# Side-chain replacements in an antibody Fv directed at a BolA-like protein

The site on this BolA-like protein, from unclassified Gammaproteobacteria, poses a mixed chemical problem. A binder must cover exposed hydrophobic side chains while satisfying the charged groups and loop backbone that lie among them. All structures and binding effects described here are model predictions, not experimental findings.

Target sequence: MSQPASNEEAKALLEQALPNAEITVNGDGYKYEAIVVSEEFEGMNTLQRHKTVYAALGELITGGALHALSIKAKTPEEVA

Starting Fv: VH: QVQLQQSGPELVKPGASVKMSCKASGYTFPVHAIGWVKQRTGQGLEWIGEILAYEDLIYYNEKFKDKATLTADKSSNTAYMQLSSLTSEDSAVYFCAREAKRPGWGIKYWGQGTTVTVSS VL: DIELTQSPASLSASVGETVTITCRASGNINSRLAWYQQKQGKSPQLLVYKASNLADGVPSRFSGSGSGTQYSLKINSLQPEDFGSYYCQHEDGESGYTFGGGTKLEIK

The predicted pose of the binder on its target:
């Protein structure tokens, strides 16, 4: 069960949960970074943004396929 | 199916502490935050805070930051809340709760509540 | 911080009547508002999220509306199981969850 997650697998789950977001997943099978740019994050604090990302990834995180994840969750304005 | 099962009622003395539990099942516990809500008899709902177990990321309502301590045990899928320095104002039902999907989608899953009675 | 003011605080109505409960926010909350029903001795149950979206399993006689600072929950053709307390709720990054003071709906 602990096969490393592919970057495309993680990206697909995030796209399903946040269909209008710009998503980049960088990972080598051991450490991963998710960069998620979405207007949905407007008015959210860090916990709320991280909840959103983790909810989309679900069992990928807890099953060990995707671990050591760092999250950059921003609005389009924050990255402009 | 998502379930949140809370520990039983507590009768405690003023000045003591109490720790209650919220055992989660039917979902990937560490990646969904557990929130806590207070309700005094005949009164409304007050949000206490929430914990995201995967990162131990915790947010407290300022009113409760010196009263409540939130922790979680990922191995048992259980969230805990400890209330300290109890007074009669702490006598209430305490619910644990989880959002339906993510922020803005409503709080769909609620535990059955833990009744705390502080006797003086 | 956002405050939510519900009105009325209590309401008496008969089975079959239509009632409306209101929730006013102290600032614009952009439809980020939910409604809950709570029967005495029970946990709250989600009725509406994002101001107007009906939660799964909630009868269509319930509806939410509003925008900006003014929101309403309407219950058409009241049934015996609809009596209880109703709460509005808002969430944002500064306040976390804010609940309205509640509306108790009683049998006339």
């Amino acid at each position: 069960m602990s096969q490393p997650a592919s970057n495309e697998e993680a990206k697909a789950l995030l796209e399903q949960a946040l269909p209008n977001a710009e998503i980049t997943v960088n990972g080598d099978g051991y450490k991963y970074e998710a960069i998620v740019v979405s207007e949905e994050f407007e008015g959210m604090n860090t916990l709320q943004r991280h909840k959103t990302v983790y909810a989309a990834l679900g069992e990928l995180i807890t099953g060990g396929a995707l671990h050591a994840l760092s999250i950059k969750a921003k609005t389009p304005e924050e990255v402009a | 199916q998502v379930q949140l099962q809370q520990s039983g009622p507590e009768l405690v003395k003023p000045g003591a502490s109490v720790k209650m539990s919220c055992k989660a099942s039917g979902y990937t516990f560490p990646v969904h935050a557990i929130g806590w809500v207070k309700q005094r008899t005949g009164q409304g709902l007050e949000w206490i805070g929430e914990i995201l177990a995967y990162e131990d990321l915790i947010y407290y309502n300022e009113k409760f930051k010196d009263k409540a301590t939130l922790t979680a045990d990922k191995s048992s899928n259980t969230a805990y809340m400890q209330l300290s320095s109890l007074t009669s104002e702490d006598s209430a039902v305490y619910f644990c709760a989880r959002e339906a999907k993510r922020p803005g989608w409503g709080i769909k899953y609620w535990g059955q509540g833990t009744t705390v009675t502080v006797s003086s | 911080d956002i405050e939510l003011t519900q009105s009325p605080a209590s309401l008496s109505a008969s089975v079959g009547e239509t009632v409306t409960i209101t929730c006013r926010a102290s600032g614009n909350i952009n439809s980020r508002l939910a409604w809950y029903q709570q029967k005495q001795g029970k946990s709250p149950q989600l009725l509406v999220y994002k101001a107007s979206n009906l939660a799964d399993g909630v009868p269509s006689r319930f509806s939410g509306s509003g925008s900006g600072t003014q929101y309403s929950l309407k219950i058409n053709s009241l049934q015996p199981e609809d009596f209880g307390s109703y709460y509005c709720q808002h969430e944002d990054g500064e306040s976390g969850y804010t609940f309205g003071g509640g509306t108790k709906l009683e049998i006339k």

HC and LC denote the binder's heavy and light chains, numbered sequentially rather than by an antibody scheme. Residues without a chain label belong to the target. Initially, HC E50, HC E99 and LC E91 form salt bridges with K51, CDR-H2 covers L47, H50 and Y54, and CDR-L3 meets G43, N45 and Q48. Each variant is built on and compared with the template, the best design up to that point.

## 1. LC Y97W

LC Y97, in CDR-L3, grazes K51. Assuming the binder acquires LC Y97W, the complex is predicted to be more stable, and this variant becomes the template. The tryptophan makes no persistent target contact, and HC A33 loses its packing against K51, so the contacts do not explain the gain.

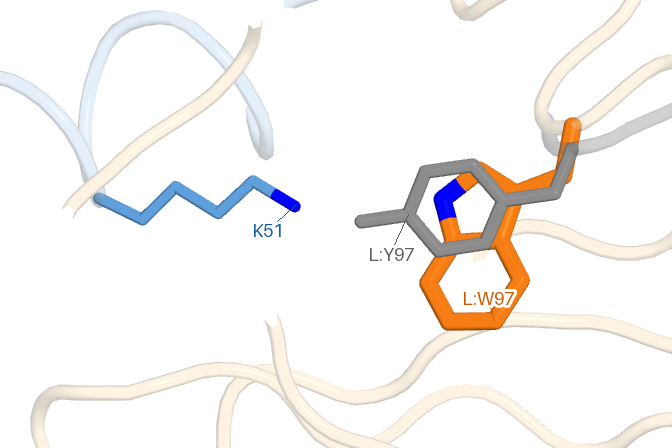
LC Y97W near target K51, with the old side chain gray, the new one orange and target residues blue. Throughout, dashed lines are the polar contacts of just the one model drawn; the text goes by what most predictions agree on, which may be fewer bonds.

## 2. HC V31W, HC R102V, LC G93H

HC V31 (CDR-H1) rests on Y54. HC R102 (CDR-H3) pairs with E40, hydrogen-bonds to the A17 backbone and lies against T52, while the LC G93 backbone (CDR-L3) bonds to G43, N45 and Q48. The three replacements together: a much worse predicted binder.

The tryptophan reaches Y54 and I61, but the valine only brushes A55, and the histidine leans on G43 and M44 without the glycine's hydrogen bonds. The lost polar contacts probably outweigh the added packing.

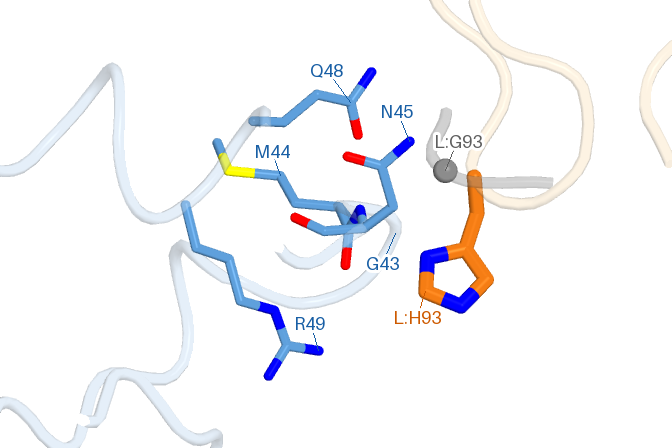
LC G93H with target G43, M44, N45, Q48 and R49.

## 3. HC L52V, HC L57F, LC E91Q

In CDR-H2, HC L52 covers L47 and Y54, and HC L57 covers T46, L47 and H50. LC E91 (CDR-L3) engages Q48 and K51. For this variant, computed binding is far weaker than the template's.

No reliable binding mode emerges. Reshaping the cover over L47 and removing a charge beside K51 are both plausible causes.

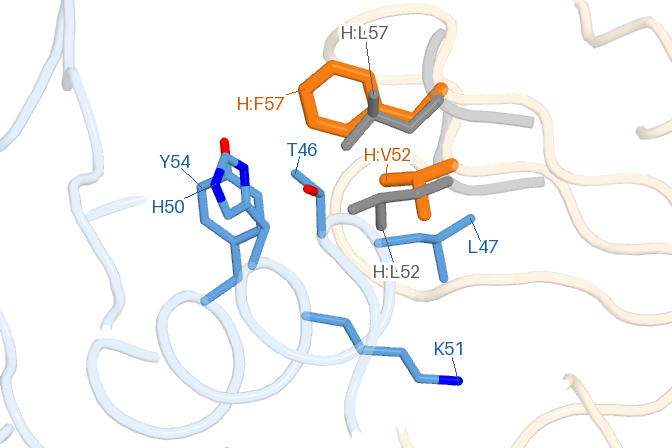
HC L52V and HC L57F overlaid on the template's pose, with target T46, L47, H50, K51 and Y54.

## 4. HC A33V

HC A33, in CDR-H1, lightly contacts L47 and K51. With valine here, the modelled complex is much less stable and its arrangement uncertain. Since nothing else changes, the position likely lacks room for even a modestly larger, branched side chain.

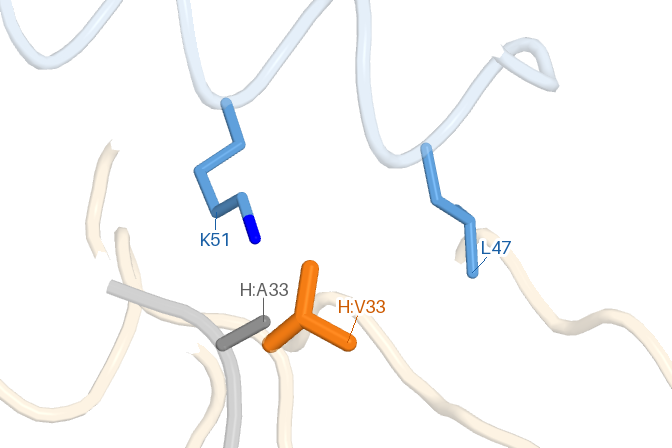
HC A33V beside target L47 and K51.

## 5. HC A33L, HC L57I, HC P103I

HC A33 borders L47 and K51, HC L57 lies over T46, L47 and H50, and HC P103 (CDR-H3) nestles against M44, Q48 and K51. This combination: a far poorer binder by prediction.

The Fv cannot be placed with confidence. Crowding at HC 33 could suffice, given variant 4, although the other replacements may contribute.

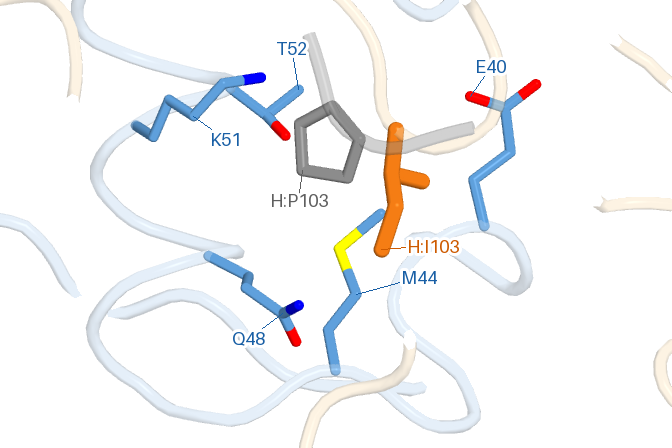
HC P103I with target E40, M44, Q48, K51 and T52.

## 6. LC E91D, LC D92E, LC G93Y

These consecutive CDR-L3 residues all hydrogen-bond to Q48. LC E91 also pairs with K51, and LC G93 bonds to G43 and N45. Binding of this variant is predicted to fall far below the template's.

The aspartate scarcely reaches Q48 and loses the salt bridge, the glutamate has no lasting contact, and the tyrosine merely rests on G43. Charge is conserved, which suggests that reach and backbone geometry matter here.

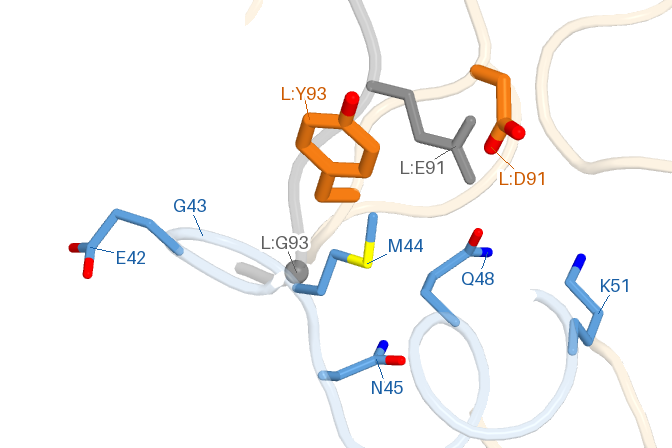
LC G93Y and LC E91D with target E42, G43, M44, N45, Q48 and K51.

## 7. LC R32Q

LC R32, in CDR-L1, hydrogen-bonds to the backbone of E40 and E42. Given glutamine instead, the complex is expected to be about as stable as before, and the template stands. The glutamine holds no steady contact, so these bonds appear dispensable, perhaps because water readily substitutes for them.

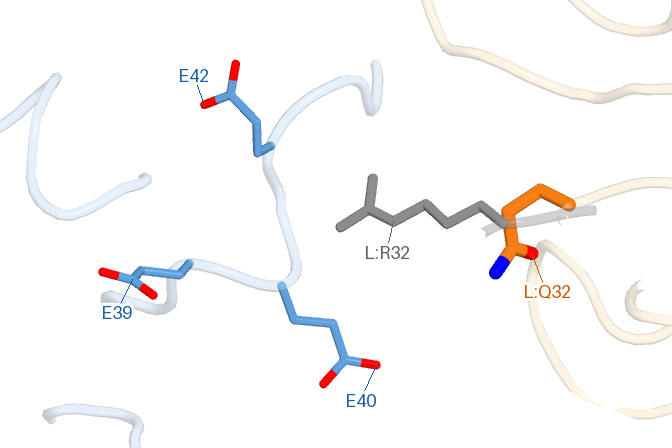
LC R32Q near target E39, E40 and E42.

## 8. HC K101F

HC K101, in CDR-H3, makes only glancing contact with A55. HC K101F: a better predicted binder, and the new template. The phenyl ring packs against A55, whose methyl group probably suits a broad nonpolar surface better than a flexible, charged chain.

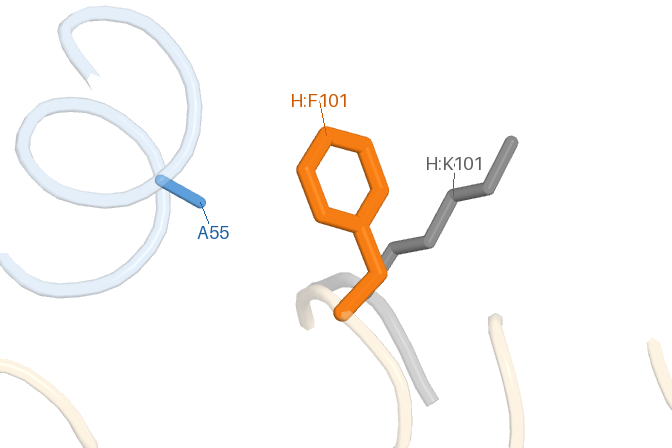
HC K101F beside target A55.

## 9. LC E94S

LC E94, in CDR-L3, has no sustained target contact. The serine variant's computed binding is on par with the template's, and the replacement is not kept. Serine also stays clear of the target, consistent with a position that contributes little.

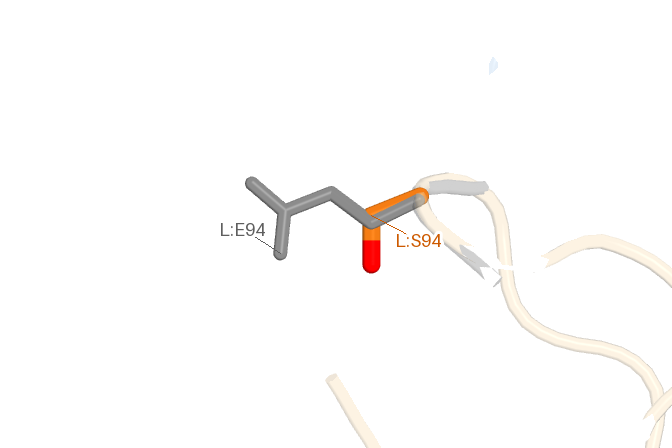
LC E94S, with no target residue close enough to be drawn.

## 10. HC A33K, HC E99A, HC F101L

HC A33 sits near L47 and K51. In CDR-H3, HC E99 pairs with K51 and HC F101 covers A55. If the binder takes all three replacements, the predicted complex is far less stable.

No dependable pose is found. Removing a carboxylate and adding a bulky cation near K51 probably disrupts that lysine's surroundings, but the individual effects are unresolved.

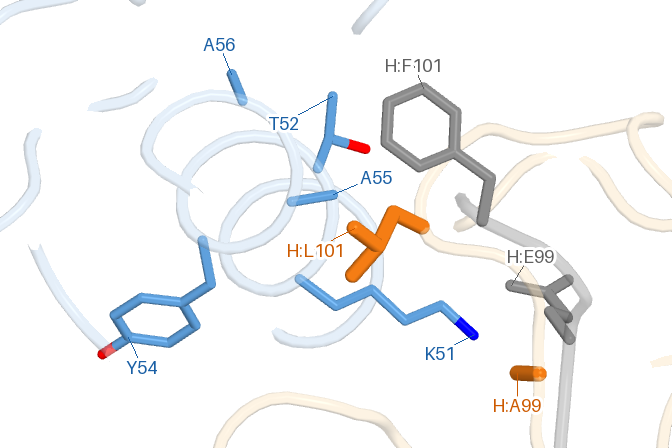
HC F101L and HC E99A overlaid on the template's pose, with target K51, T52, Y54, A55 and A56.

## 11. HC Y54M, HC E55D, LC E94S

In CDR-H2, HC Y54 packs against target Y54 and I61, and HC E55 both packs against and hydrogen-bonds to H50 and target Y54. LC E94 makes no regular contact. The three together: a better binder in the model, and all are carried forward.

Methionine retains target Y54 but not I61, aspartate preserves the glutamate's contacts, and serine remains unengaged. HC L52 gains packing against H50, hinting that the loop seats more closely. Because LC E94S alone is neutral in variant 9, the gain likely comes from one or both HC replacements.

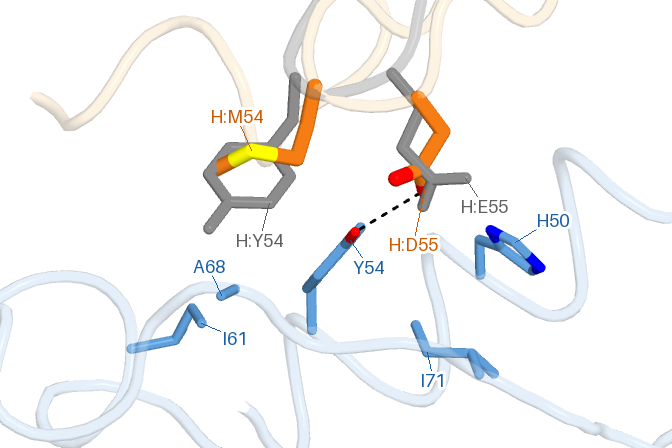
HC E55D and HC Y54M with target H50, Y54, I61, A68 and I71.

## 12. HC Y59W, HC P103Y, LC G96F

HC Y59 (CDR-H2) lies on N45 and L47, HC P103 meets M44, Q48 and K51, and LC G96 (CDR-L3) skims Q48. This variant's predicted binding is much weaker than the template's.

Its position on the target is ill defined. Every replacement adds aromatic bulk, which may overfill the space around L47 and Q48.

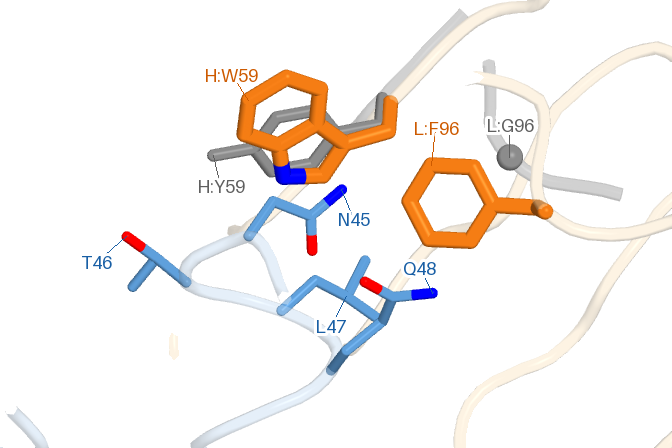
HC Y59W and LC G96F with target N45, T46, L47 and Q48.

## 13. HC E99D, HC P103W, LC D92N

HC E99 pairs with K51, HC P103 contacts M44, Q48 and K51, and the LC D92 backbone bonds to Q48. With these replacements, the computed complex is much less stable.

All those contacts survive, and the tryptophan adds a hydrogen bond to Q48. However, HC F101 loses its packing on A55, and HC R102 its packing on T52 and A55, suggesting that CDR-H3 shifts.

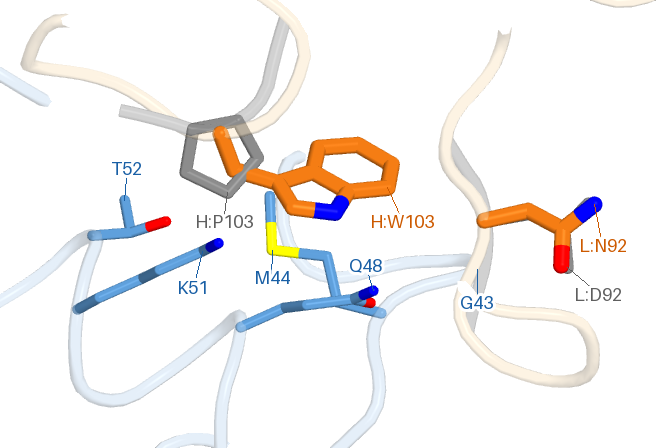
HC P103W and LC D92N with target G43, M44, Q48, K51 and T52.

## 14. HC V31T, HC P103R, LC D92S

HC V31 touches Y54, HC P103 fits against M44, Q48 and K51, and LC D92 bonds to Q48 through its backbone. This set: a much worse predicted binder.

Threonine contacts Y54 and I61, and serine keeps the backbone bond, but arginine retains only M44. Lost packing and a positive charge near K51 may be responsible.

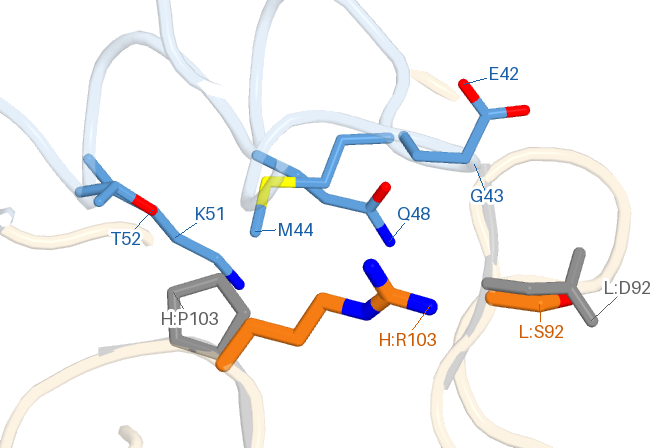
HC P103R and LC D92S with target E42, G43, M44, Q48, K51 and T52.

## 15. HC I51V, HC F101I, HC P103V

HC I51 (CDR-H2) grazes L47, HC F101 covers A55, and HC P103 abuts M44, Q48 and K51. Modelled binding of this variant is weaker than the template's.

Both valines keep their predecessors' contacts, but isoleucine hardly reaches A55, and HC R102 no longer packs on T52 or A55. Losing the phenyl ring or the proline's rigidity may loosen CDR-H3.

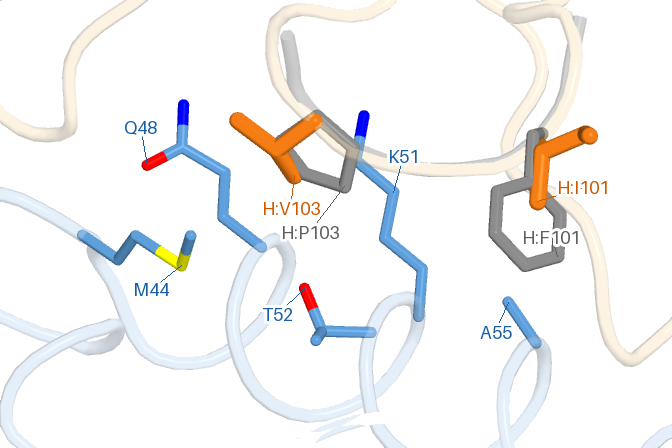
HC P103V and HC F101I with target M44, Q48, K51, T52 and A55.

## 16. HC D55I, LC R32V, LC G93T

HC D55 hydrogen-bonds to H50 and Y54, LC R32 brushes E40, E42 and M44, and LC G93 bonds to G43, N45 and Q48. Assuming the binder acquires all three replacements, the complex is predicted to be far less stable.

Isoleucine only packs on H50, valine disengages, and threonine bonds to G43 and N45 and touches M44 but loses Q48. HC R102 also releases A17. New contacts with G58, I61 and T62 apparently cannot offset the missing hydrogen bonds.

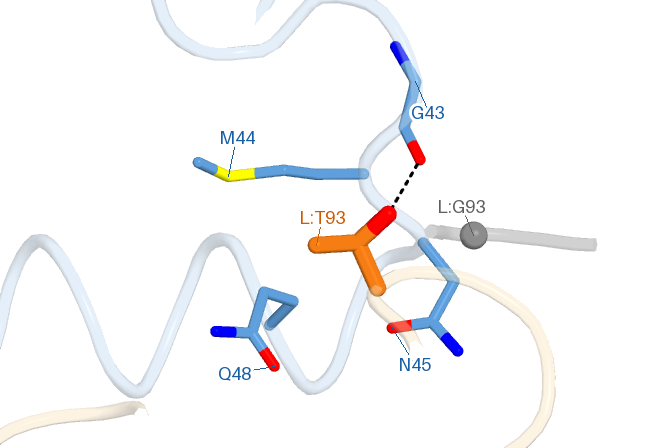
LC G93T with target G43, M44, N45 and Q48.

## Final design and requirements of the site

Variant 11 is the best overall and is predicted to bind far better than the starting Fv, with a confidently modelled interface. It carries HC Y54M, HC E55D, HC K101F, LC E94S and LC Y97W.

Final Fv: VH: QVQLQQSGPELVKPGASVKMSCKASGYTFPVHAIGWVKQRTGQGLEWIGEILAMDDLIYYNEKFKDKATLTADKSSNTAYMQLSSLTSEDSAVYFCAREAFRPGWGIKYWGQGTTVTVSS VL: DIELTQSPASLSASVGETVTITCRASGNINSRLAWYQQKQGKSPQLLVYKASNLADGVPSRFSGSGSGTQYSLKINSLQPEDFGSYYCQHEDGSSGWTFGGGTKLEIK

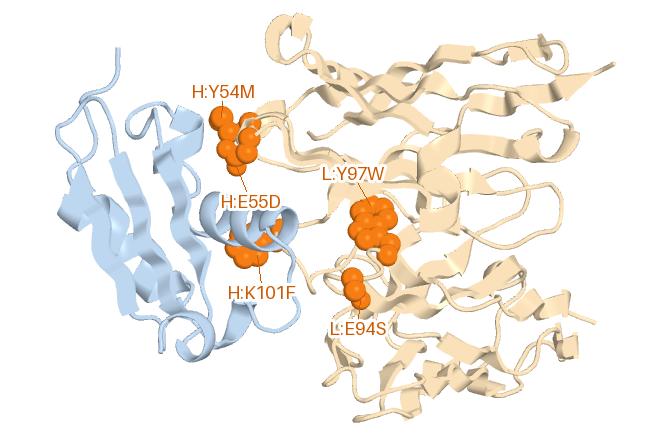
The final complex, with the target pale blue, the binder pale orange and side chains that differ from the start as orange spheres.

The predictions favor surrounding K51 with carboxylates from HC E50, HC E99 and LC E91, and covering L47 with the hydrophobic HC L52, HC L57 and HC Y59. They favor an acidic hydrogen-bond acceptor at HC 55 for H50 and Y54, methionine beside it at HC 54, and phenylalanine at HC 101 over A55. LC W97 is preferred for reasons the contacts leave open, while LC 32 and LC 94 each tolerate a neutral polar replacement.

The clearest thing to avoid is added bulk at HC A33. It also appears best to keep HC R102 for E40 and A17, the compact HC P103 against M44 and Q48, and LC G93 for backbone bonds to G43, N45 and Q48, although these three are only ever replaced alongside other residues.